# Antibody mutations at a charged and nonpolar site on a RelE/ParE family toxin

This site on a type II toxin-antitoxin system RelE/ParE family toxin from Rhodococcus mixes charged side chains, exposed backbone and nonpolar helix surface. A binder must cover the nonpolar parts while replacing the hydrogen bonds that the polar groups make with water.

Target sequence: MIESFADKETERVFHRQFSKKLPQDIQRIARRRLLLVDAATDINDLRVPPGNRLEKLAGDRAGQYSVRINDQYRICFTWRTTAAYNVEITDYH

Starting antibody Fv: VH: QVQLVQSGAEVKKPGASVKVSCKASGYTYEGTRIHWVRQAPGQGLEWMGYISSSGSLIEYNQKFKDRVTMTRDTSTSTVYMELSSLRSEDTAVYYCARLGQNGKLADYWGQGTLVTVSS VL: DVVMTQSPLSLPVTLGQPASISCRSSQSLLDFLFYGVLHWFQQRPGQSPRRLIYKISNRDSGVPDRFSGSGSGTDFTLKISRVEAEDVGVYYCSQMLGQRITFGGGTKVEIK

In silico complex, binder last:
């Protein structure tokens, strides 16, 4: 379940509000991924469907997970018990 | 054991405001949302909105968005629902509830708070 | 918002007989089955509601197996195979898409 967002634009997309700062063509798919993150109660729930490409991140984002939106964009977040924190749509190329 | 304990019944005049409290006890409710649901006498359930356990996510039913404010006090594990500009139609029992979207989390409901709005 | 319509509004049932409650959504819920968006609640006289069935057909803990849920798309059903005295109350379907909840109008189950 989502507990917090890292930025207002990600939160807007979750609430079906249009973001002028994010690419228009990703926002529908991004919201569907955010709904999956919100519905999860265990991090492993997000391994399905496989197109999520659930990944534990390293380097500057160590301790975070991501799910894929497309080849350029991901949803990044930290996971604690049953909740996702600091959820953000990230340019991750 | 999880319990949601609400504040006591209130009687209000039209145009006033009411603030109902909901205190969680028994364990942390981190990663959950507290929903507010009201029920007018002899009527069905009506969703008013939710607040997340951190207080960082809040969403209101459009019907109430101009009159409802949901807040929380993390130090006391208490959430508040304030409804302003009360009308006679706002006479209802107000419930707080912990509900899960995907259904894997058990639900818990407060005992309800009767708010009566009369002239 | 998604509107939930229940029928019947009142359902008098002879003790030990089956009961069936219908719920219809104004939009198809088919694309959201992963998200656990359709639930059933029971409210006994003088009590707070409780969740009875989650995600269309899953009974909550402590719910007797005489309760079953089914449906897909826009049409959902709650069945009680043999009504008992403790089943008296009002039953609500709900949808929770994007954590915005809408309830059906309720179905009052009474012993005849």
């Amino acid at each position: 379940m989502i507990e917090s967002f890292a930025d207002k634009e990600t939160e807007r997309v979750f609430h079906r509000q249009f973001s002028k700062k994010l690419p228009q063509d990703i926002q529908r798919i991004a919201r569907r991924r955010l709904l999956l993150v919100d519905a999860a109660t265990d991090i492993n729930d997000l391994r399905v469907p496989p197109g999520n490409r659930l990944e534990k991140l390293a380097g500057d984002r160590a301790g975070q997970y991501s799910v894929r939106i497309n080849d350029q964009y991901r949803i990044c977040f930290t996971w604690r018990t049953t909740a996702a924190y600091n959820v953000e749509i990230t340019d991750y190329h | 054991q999880v319990q949601l304990v609400q504040s006591g019944a209130e009687v209000k005049k039209p145009g006033a405001s009411v603030k109902v409290s909901c205190k969680a006890s028994g364990y942390t409710y981190e990663g959950t949302r507290i929903h507010w649901v009201r029920q007018a006498p002899g009527q069905g359930l009506e969703w008013m909105g939710y607040i997340s356990s951190s207080g960082s996510l809040i969403e209101y039913n459009q019907k109430f968005k101009d009159r409802v404010t949901m807040t929380r006090d993390t130090s006391t594990s208490t959430v508040y629902m304030e409804l302003s500009s009360l009308r006679s139609e706002d006479t209802a029992v107000y419930y707080c509830a912990r509900l899960g979207q995907n259904g894997k989390l058990a639900d818990y409901w407060g005992q309800g708070t009767l708010v009566t709005v009369s002239s | 918002d998604v509107v939930m319509t229940q029928s019947p509004l009142s359902l008098p049932v002879t003790l030990g007989q089956p009961a069936s409650i219908s719920c219809r959504s104004s939009q198809s819920l088919l694309d959201f089955l992963f998200y656990g968006v359709l639930h059933w609640f029971q409210q006994r006289p003088g009590q707070s509601p409780r969740r009875l069935i989650y995600k269309i057909s899953n009974r909550d803990s402590g719910v007797p197996d005489r309760f079953s849920g089914s449906g897909s798309g826009t049409d959902f059903t709650l069945k009680i195979s043999r009504v008992e005295a403790e089943d008296v109350g009002v039953y609500y379907c709900s949808q929770m898409l994007g954590q915005r909840i809408t309830f059906g109008g309720g179905t009052k189950v009474e012993i005849k």

All structures and outcomes here are computed by a model, and none is measured. HC and LC mark the antibody's heavy and light chains, each numbered sequentially; residues without a prefix belong to the toxin. Each round mutates the parent, the best design so far.

## Framework-proximal and exposed CDR positions

Round 1 combines HC Arg33Ile in CDR-H1 with LC Tyr35Lys in CDR-L1, and predicted affinity decreases sharply. In the parent, HC Arg33 forms a salt bridge with Asp38, hydrogen-bonds to the Ile2 backbone and lies against Met1, while LC Tyr35 covers Leu36 and Ala39. The model cannot place the variant reliably, so its contacts are unknown.

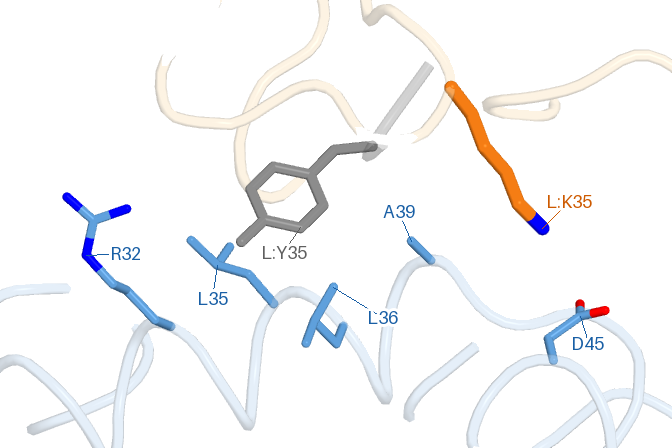
LC Tyr35Lys, overlaid on the parent's pose near Leu36 and Ala39, with the old side chain gray, the new one orange and toxin residues blue. These views use one predicted model apiece and draw its polar contacts as dashes; only those that persist from model to model count as bonds in the text.

Round 2, HC Arg33Tyr with HC Leu57Val in CDR-H2, also gives a far poorer predicted binder. The parent's HC Leu57 rests on Glu3 and Phe5, but the variant's placement is again uncertain. Both discarded variants remove the charge that pairs with Asp38, suggesting a shared cause.

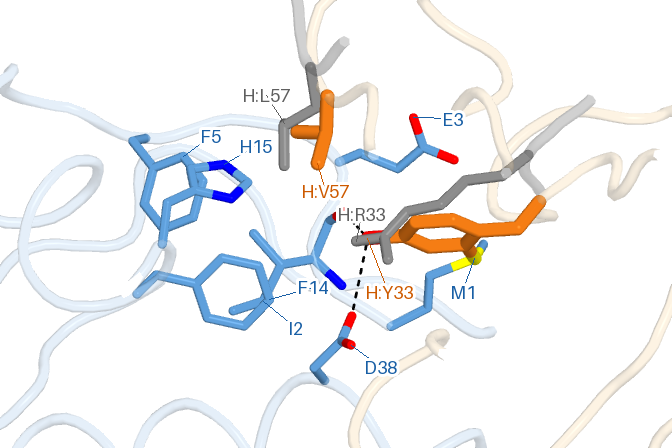
HC Arg33Tyr and HC Leu57Val, with Ile2, Glu3, Phe5 and Asp38.

## The heavy chain around Glu3

In round 3, HC Ser52Asn and HC Ser53His in CDR-H2 make a better predicted binder, which becomes the parent. HC Ser52 only grazes Glu3, whereas the longer asparagine hydrogen-bonds to both its backbone and side chain. This plausibly outweighs the Glu3 hydrogen bonds lost at HC positions 53 and 54 and the Glu3 packing lost by HC Leu57, although neither mutation is tested alone.

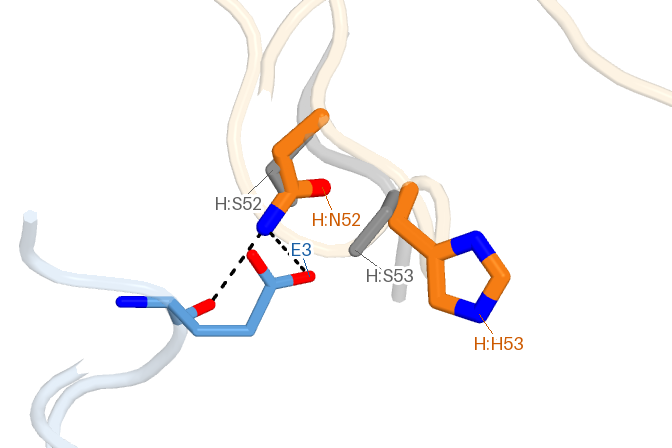
HC Ser52Asn and HC Ser53His beside Glu3.

Round 4 introduces HC Gly31Tyr in CDR-H1 and HC Ser54Asn in CDR-H2, and the variant is inferior by the score. The tyrosine reaches Thr81 and Ala83 but gives up the glycine's backbone hydrogen bond to Glu3, and the asparagine finds no lasting partner. Nearby residues gain Glu3 contacts, while links to His15 and Arg16 disappear.

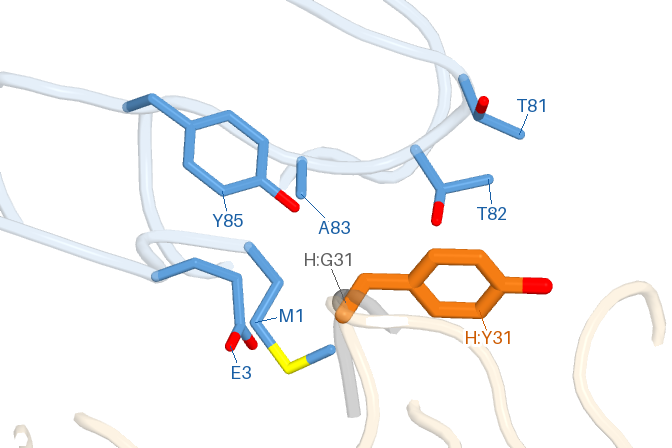
HC Gly31Tyr among Glu3, Thr81, Ala83 and Tyr85.

With HC Gly31Ser and, in CDR-H3, HC Leu99Asn, the round 5 variant is less likely to bind, by the model. Both new residues merely brush the toxin. The backbone bond to Glu3 is again lost, as is the bond from HC Glu30 to Tyr85. Glycine may allow a loop shape or close approach that even serine hinders.

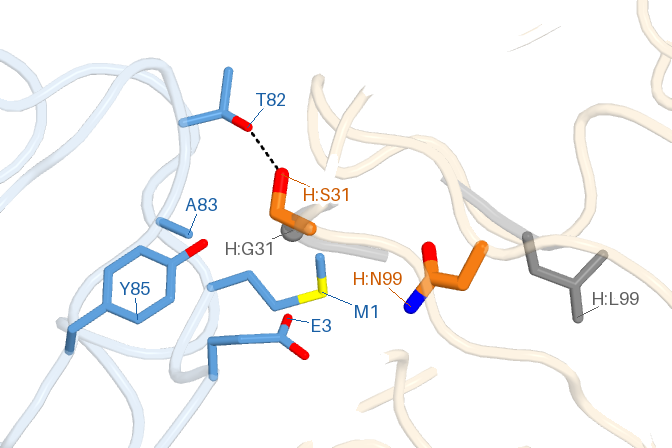
HC Gly31Ser and HC Leu99Asn, with Met1, Glu3 and Tyr85.

## The CDR3 loops and their neighbours

Round 6 pairs HC Tyr50Met in CDR-H2 with LC Gly98Gln in CDR-L3, and predicted affinity decreases. The methionine loses the tyrosine's faint contact with Phe14 and His15. The glutamine hydrogen-bonds to Arg16 and Arg31 and meets Leu35, but packing on Phe5 and His15 and the salt bridge from LC Asp1 to Arg16 are lost, perhaps at greater cost.

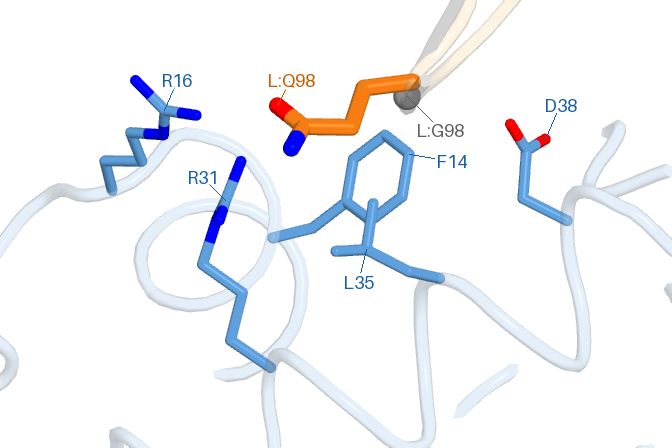
LC Gly98Gln near Arg16, Arg31 and Leu35.

Round 7 places HC Gln101Pro and HC Leu105Phe in CDR-H3; the result is superior by the score and is carried forward. The proline keeps the Ala39 contact and adds Met1. Where the leucine had no consistent partner, the phenylalanine lies against Met1, Thr41 and Thr82, and HC Lys104 gains a bond to the Thr41 backbone. Fuller burial of nonpolar surface is a likely explanation.

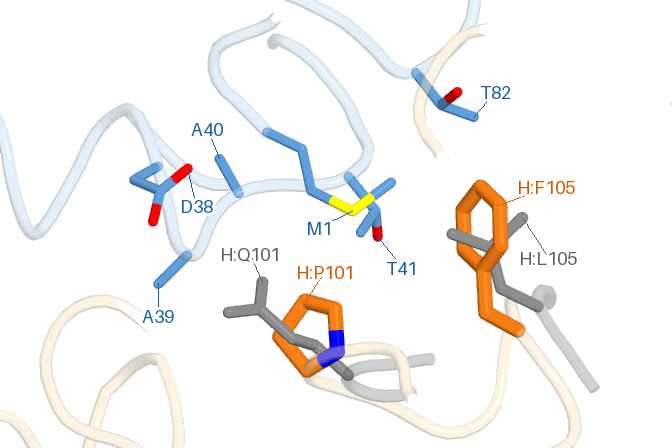
HC Gln101Pro and HC Leu105Phe, with Met1, Ala39, Thr41 and Thr82.

HC Gly31Leu and HC Ser54Tyr, in round 8, yield a far poorer predicted binder. The leucine forfeits the backbone bond to Glu3 and holds no contact in its place. The tyrosine settles on Tyr85, where the serine had skimmed Glu3, and HC Lys104 loses its Thr41 bond. Added bulk in both loops may disturb their seating.

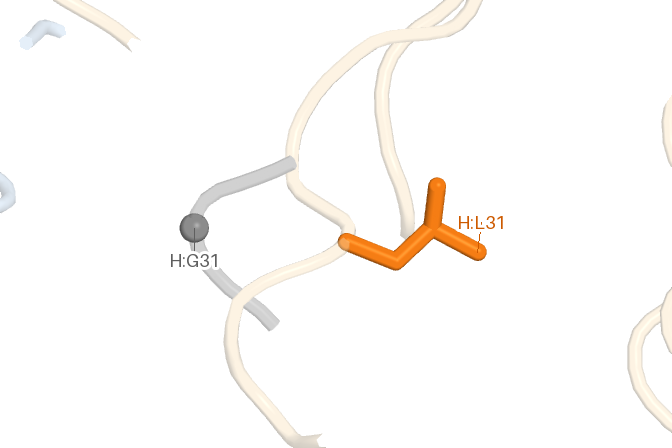
HC Gly31Leu, with the parent overlaid on the variant's pose and no toxin residue close enough to draw.

Round 9 makes HC Thr32Val in CDR-H1 and HC Asn102Lys in CDR-H3, and the design is less likely to bind, by the model. HC position 32 remains peripheral. The lysine trades the asparagine's hydrogen bond to Thr41 for packing on Ala39, possibly crowding its neighbours: HC Pro101 leaves Ala39 and HC Phe105 leaves Met1.

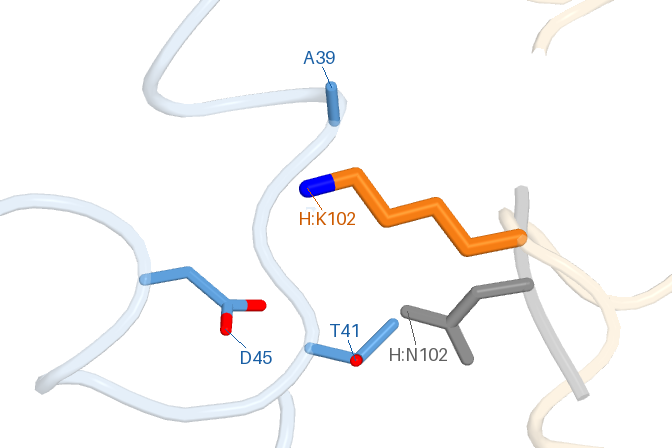
HC Asn102Lys near Ala39, Thr41 and Asp45.

## The toxin's helical surfaces

In round 10, LC Tyr35Phe and LC Gly98His decrease predicted affinity. The phenylalanine still covers Leu36 and Ala39 but lacks the tyrosine's hydrogen bond to the Val48 backbone. The histidine bonds to Arg31, while heavy-chain contacts with His15, Ala39 and Thr41 fall away. As in round 6, a side chain at LC position 98 may shift the wider interface.

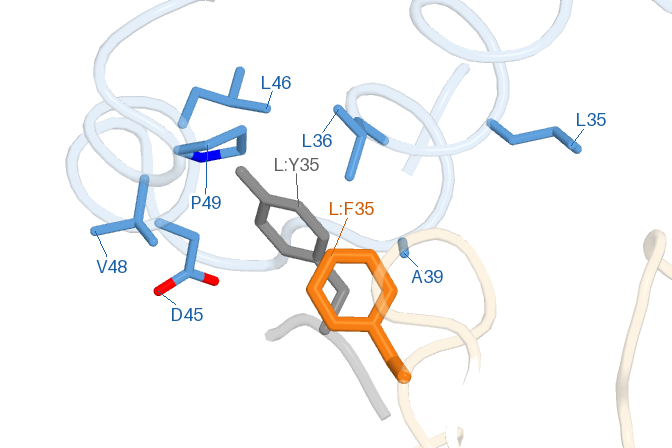
LC Tyr35Phe, with Leu36, Ala39 and Val48.

Round 11 shortens two side chains, through HC Thr32Ser and, in CDR-H2, HC Glu59Asp. Predicted affinity increases, and the variant becomes the parent. The serine, like the threonine, hardly reaches Glu3, and the aspartate stays against His15 without the glutamate's hydrogen bond. These local contacts do not explain the gain, which may come from new packing of HC Tyr29 on Met1 and LC Phe32 on Leu36.

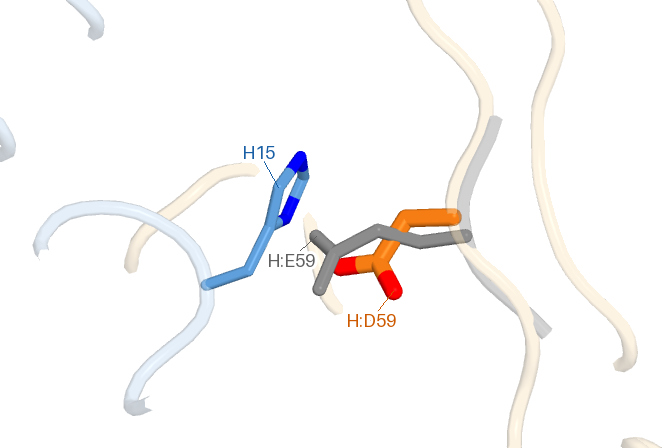
HC Glu59Asp beside His15.

Round 12, LC Phe34Ile with LC Tyr35Val in CDR-L1, leaves predicted affinity essentially unchanged, and the parent stays. The isoleucine largely withdraws from Val48. The valine retains Leu36 and Ala39 but sheds the tyrosine's wider contacts, including bonds to the Asp45 and Val48 backbones. Those bonds therefore seem dispensable, and an unlikely explanation for round 10.

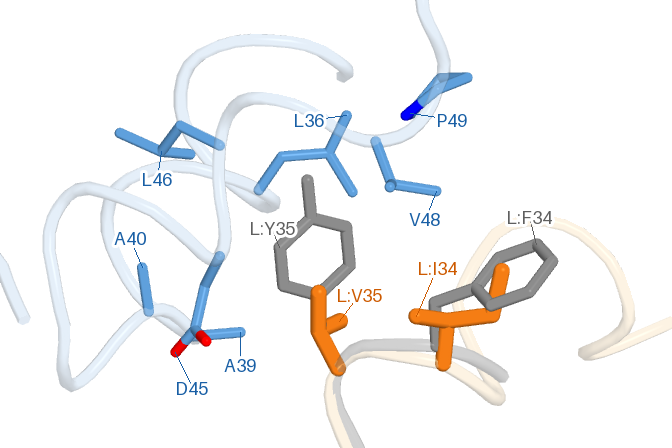
LC Phe34Ile and LC Tyr35Val facing Leu36, Ala39, Asp45 and Val48.

## The toxin's N-terminus and Asp38

HC Ser54Gly and HC Pro101Ile make the round 13 variant about level by the score, and neither is kept. The glycine preserves a backbone hydrogen bond to Glu3 while losing the one the serine side chain makes in this parent. The isoleucine covers Met1, Ala39 and Thr41 as the proline does, suggesting that either nonpolar shape serves.

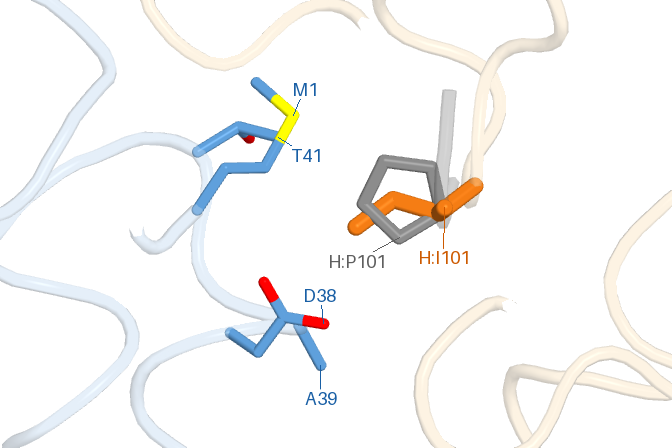
HC Pro101Ile among Met1, Ala39 and Thr41.

Round 14 joins HC Arg33Ile to HC Ser54Glu, and the design is far less likely to bind, by the model. The isoleucine meets Met1 but cannot replace the arginine's bonds to Asp38 and the Ile2 backbone, although LC Gln99 now engages Asp38. The glutamate loses the serine's bonds to Glu3, possibly through charge repulsion, and HC Glu30 loses its bonds to Thr82 and Tyr85.

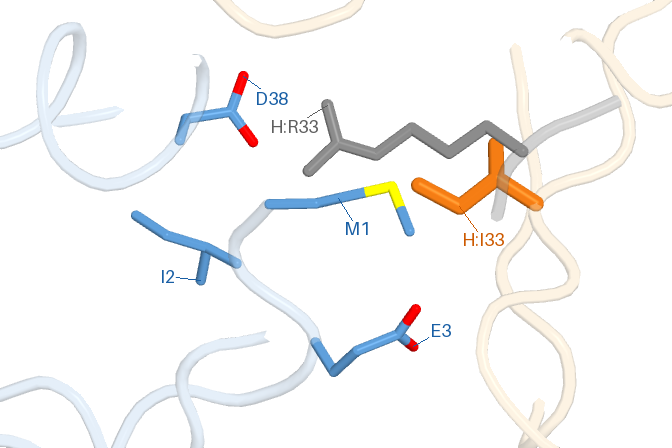
HC Arg33Ile, with Met1, Ile2, Glu3 and Asp38.

## CDR-L1 at Arg32 and Val48

In round 15, LC Asp31Asn and LC Phe34His give a comparable predicted binder, and the parent is retained. The neutral asparagine reduces a salt bridge with Arg32 to a glancing contact, while the histidine ring takes the phenylalanine's place on Val48. This ion pair apparently contributes little.

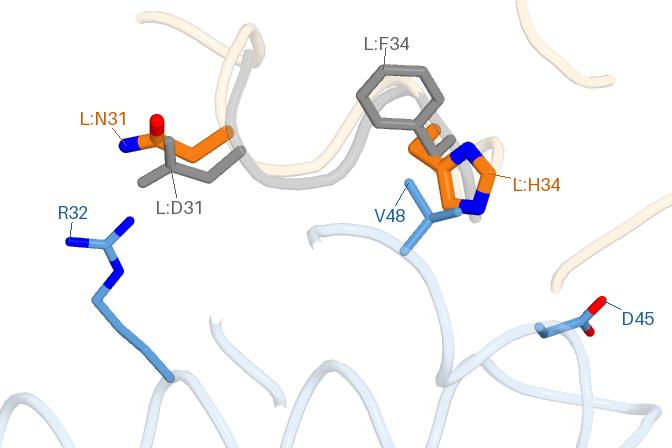
LC Asp31Asn and LC Phe34His near Arg32 and Val48.

## The whole interface

The best design comes from round 11 and is a far better predicted binder than the start. It carries HC Thr32Ser, Ser52Asn, Ser53His, Glu59Asp, Gln101Pro and Leu105Phe, all in the heavy chain.

Final sequence: VH: QVQLVQSGAEVKKPGASVKVSCKASGYTYEGSRIHWVRQAPGQGLEWMGYINHSGSLIDYNQKFKDRVTMTRDTSTSTVYMELSSLRSEDTAVYYCARLGPNGKFADYWGQGTLVTVSS VL: DVVMTQSPLSLPVTLGQPASISCRSSQSLLDFLFYGVLHWFQQRPGQSPRRLIYKISNRDSGVPDRFSGSGSGTDFTLKISRVEAEDVGVYYCSQMLGQRITFGGGTKVEIK

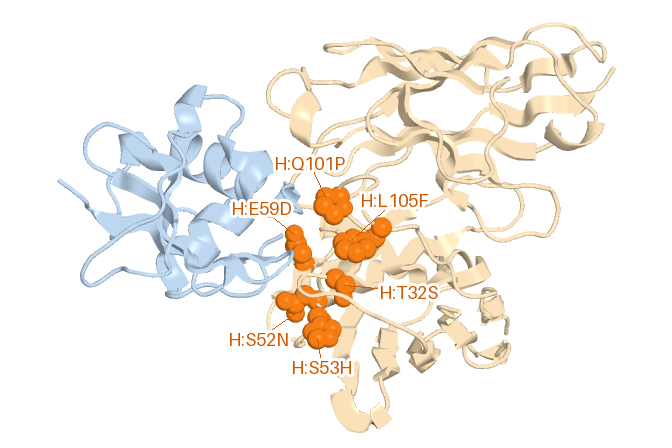
The final complex, with the toxin pale blue, the antibody pale orange and side chains that differ from the start as orange spheres.

Because mutations come in pairs, preferences at single positions remain inferences. The predictions favor a polar grip on the toxin's N-terminus: arginine at HC 33 bridging Asp38 and the Ile2 backbone, glycine at HC 31 and asparagine at HC 52 bonding to Glu3, and a small residue at HC 54. Beside it they favor nonpolar side chains at HC 101 and HC 105, over the surface formed by Met1, Ala39, Thr41 and Thr82, with HC Asn102 bonding to Thr41. CDR-L1 is more permissive, accepting aromatic or aliphatic cover of Leu36 and Ala39 from LC 35. The predictions disfavor removing HC Arg33, replacing HC Gly31 or LC Gly98, and putting bulk or negative charge at HC 54.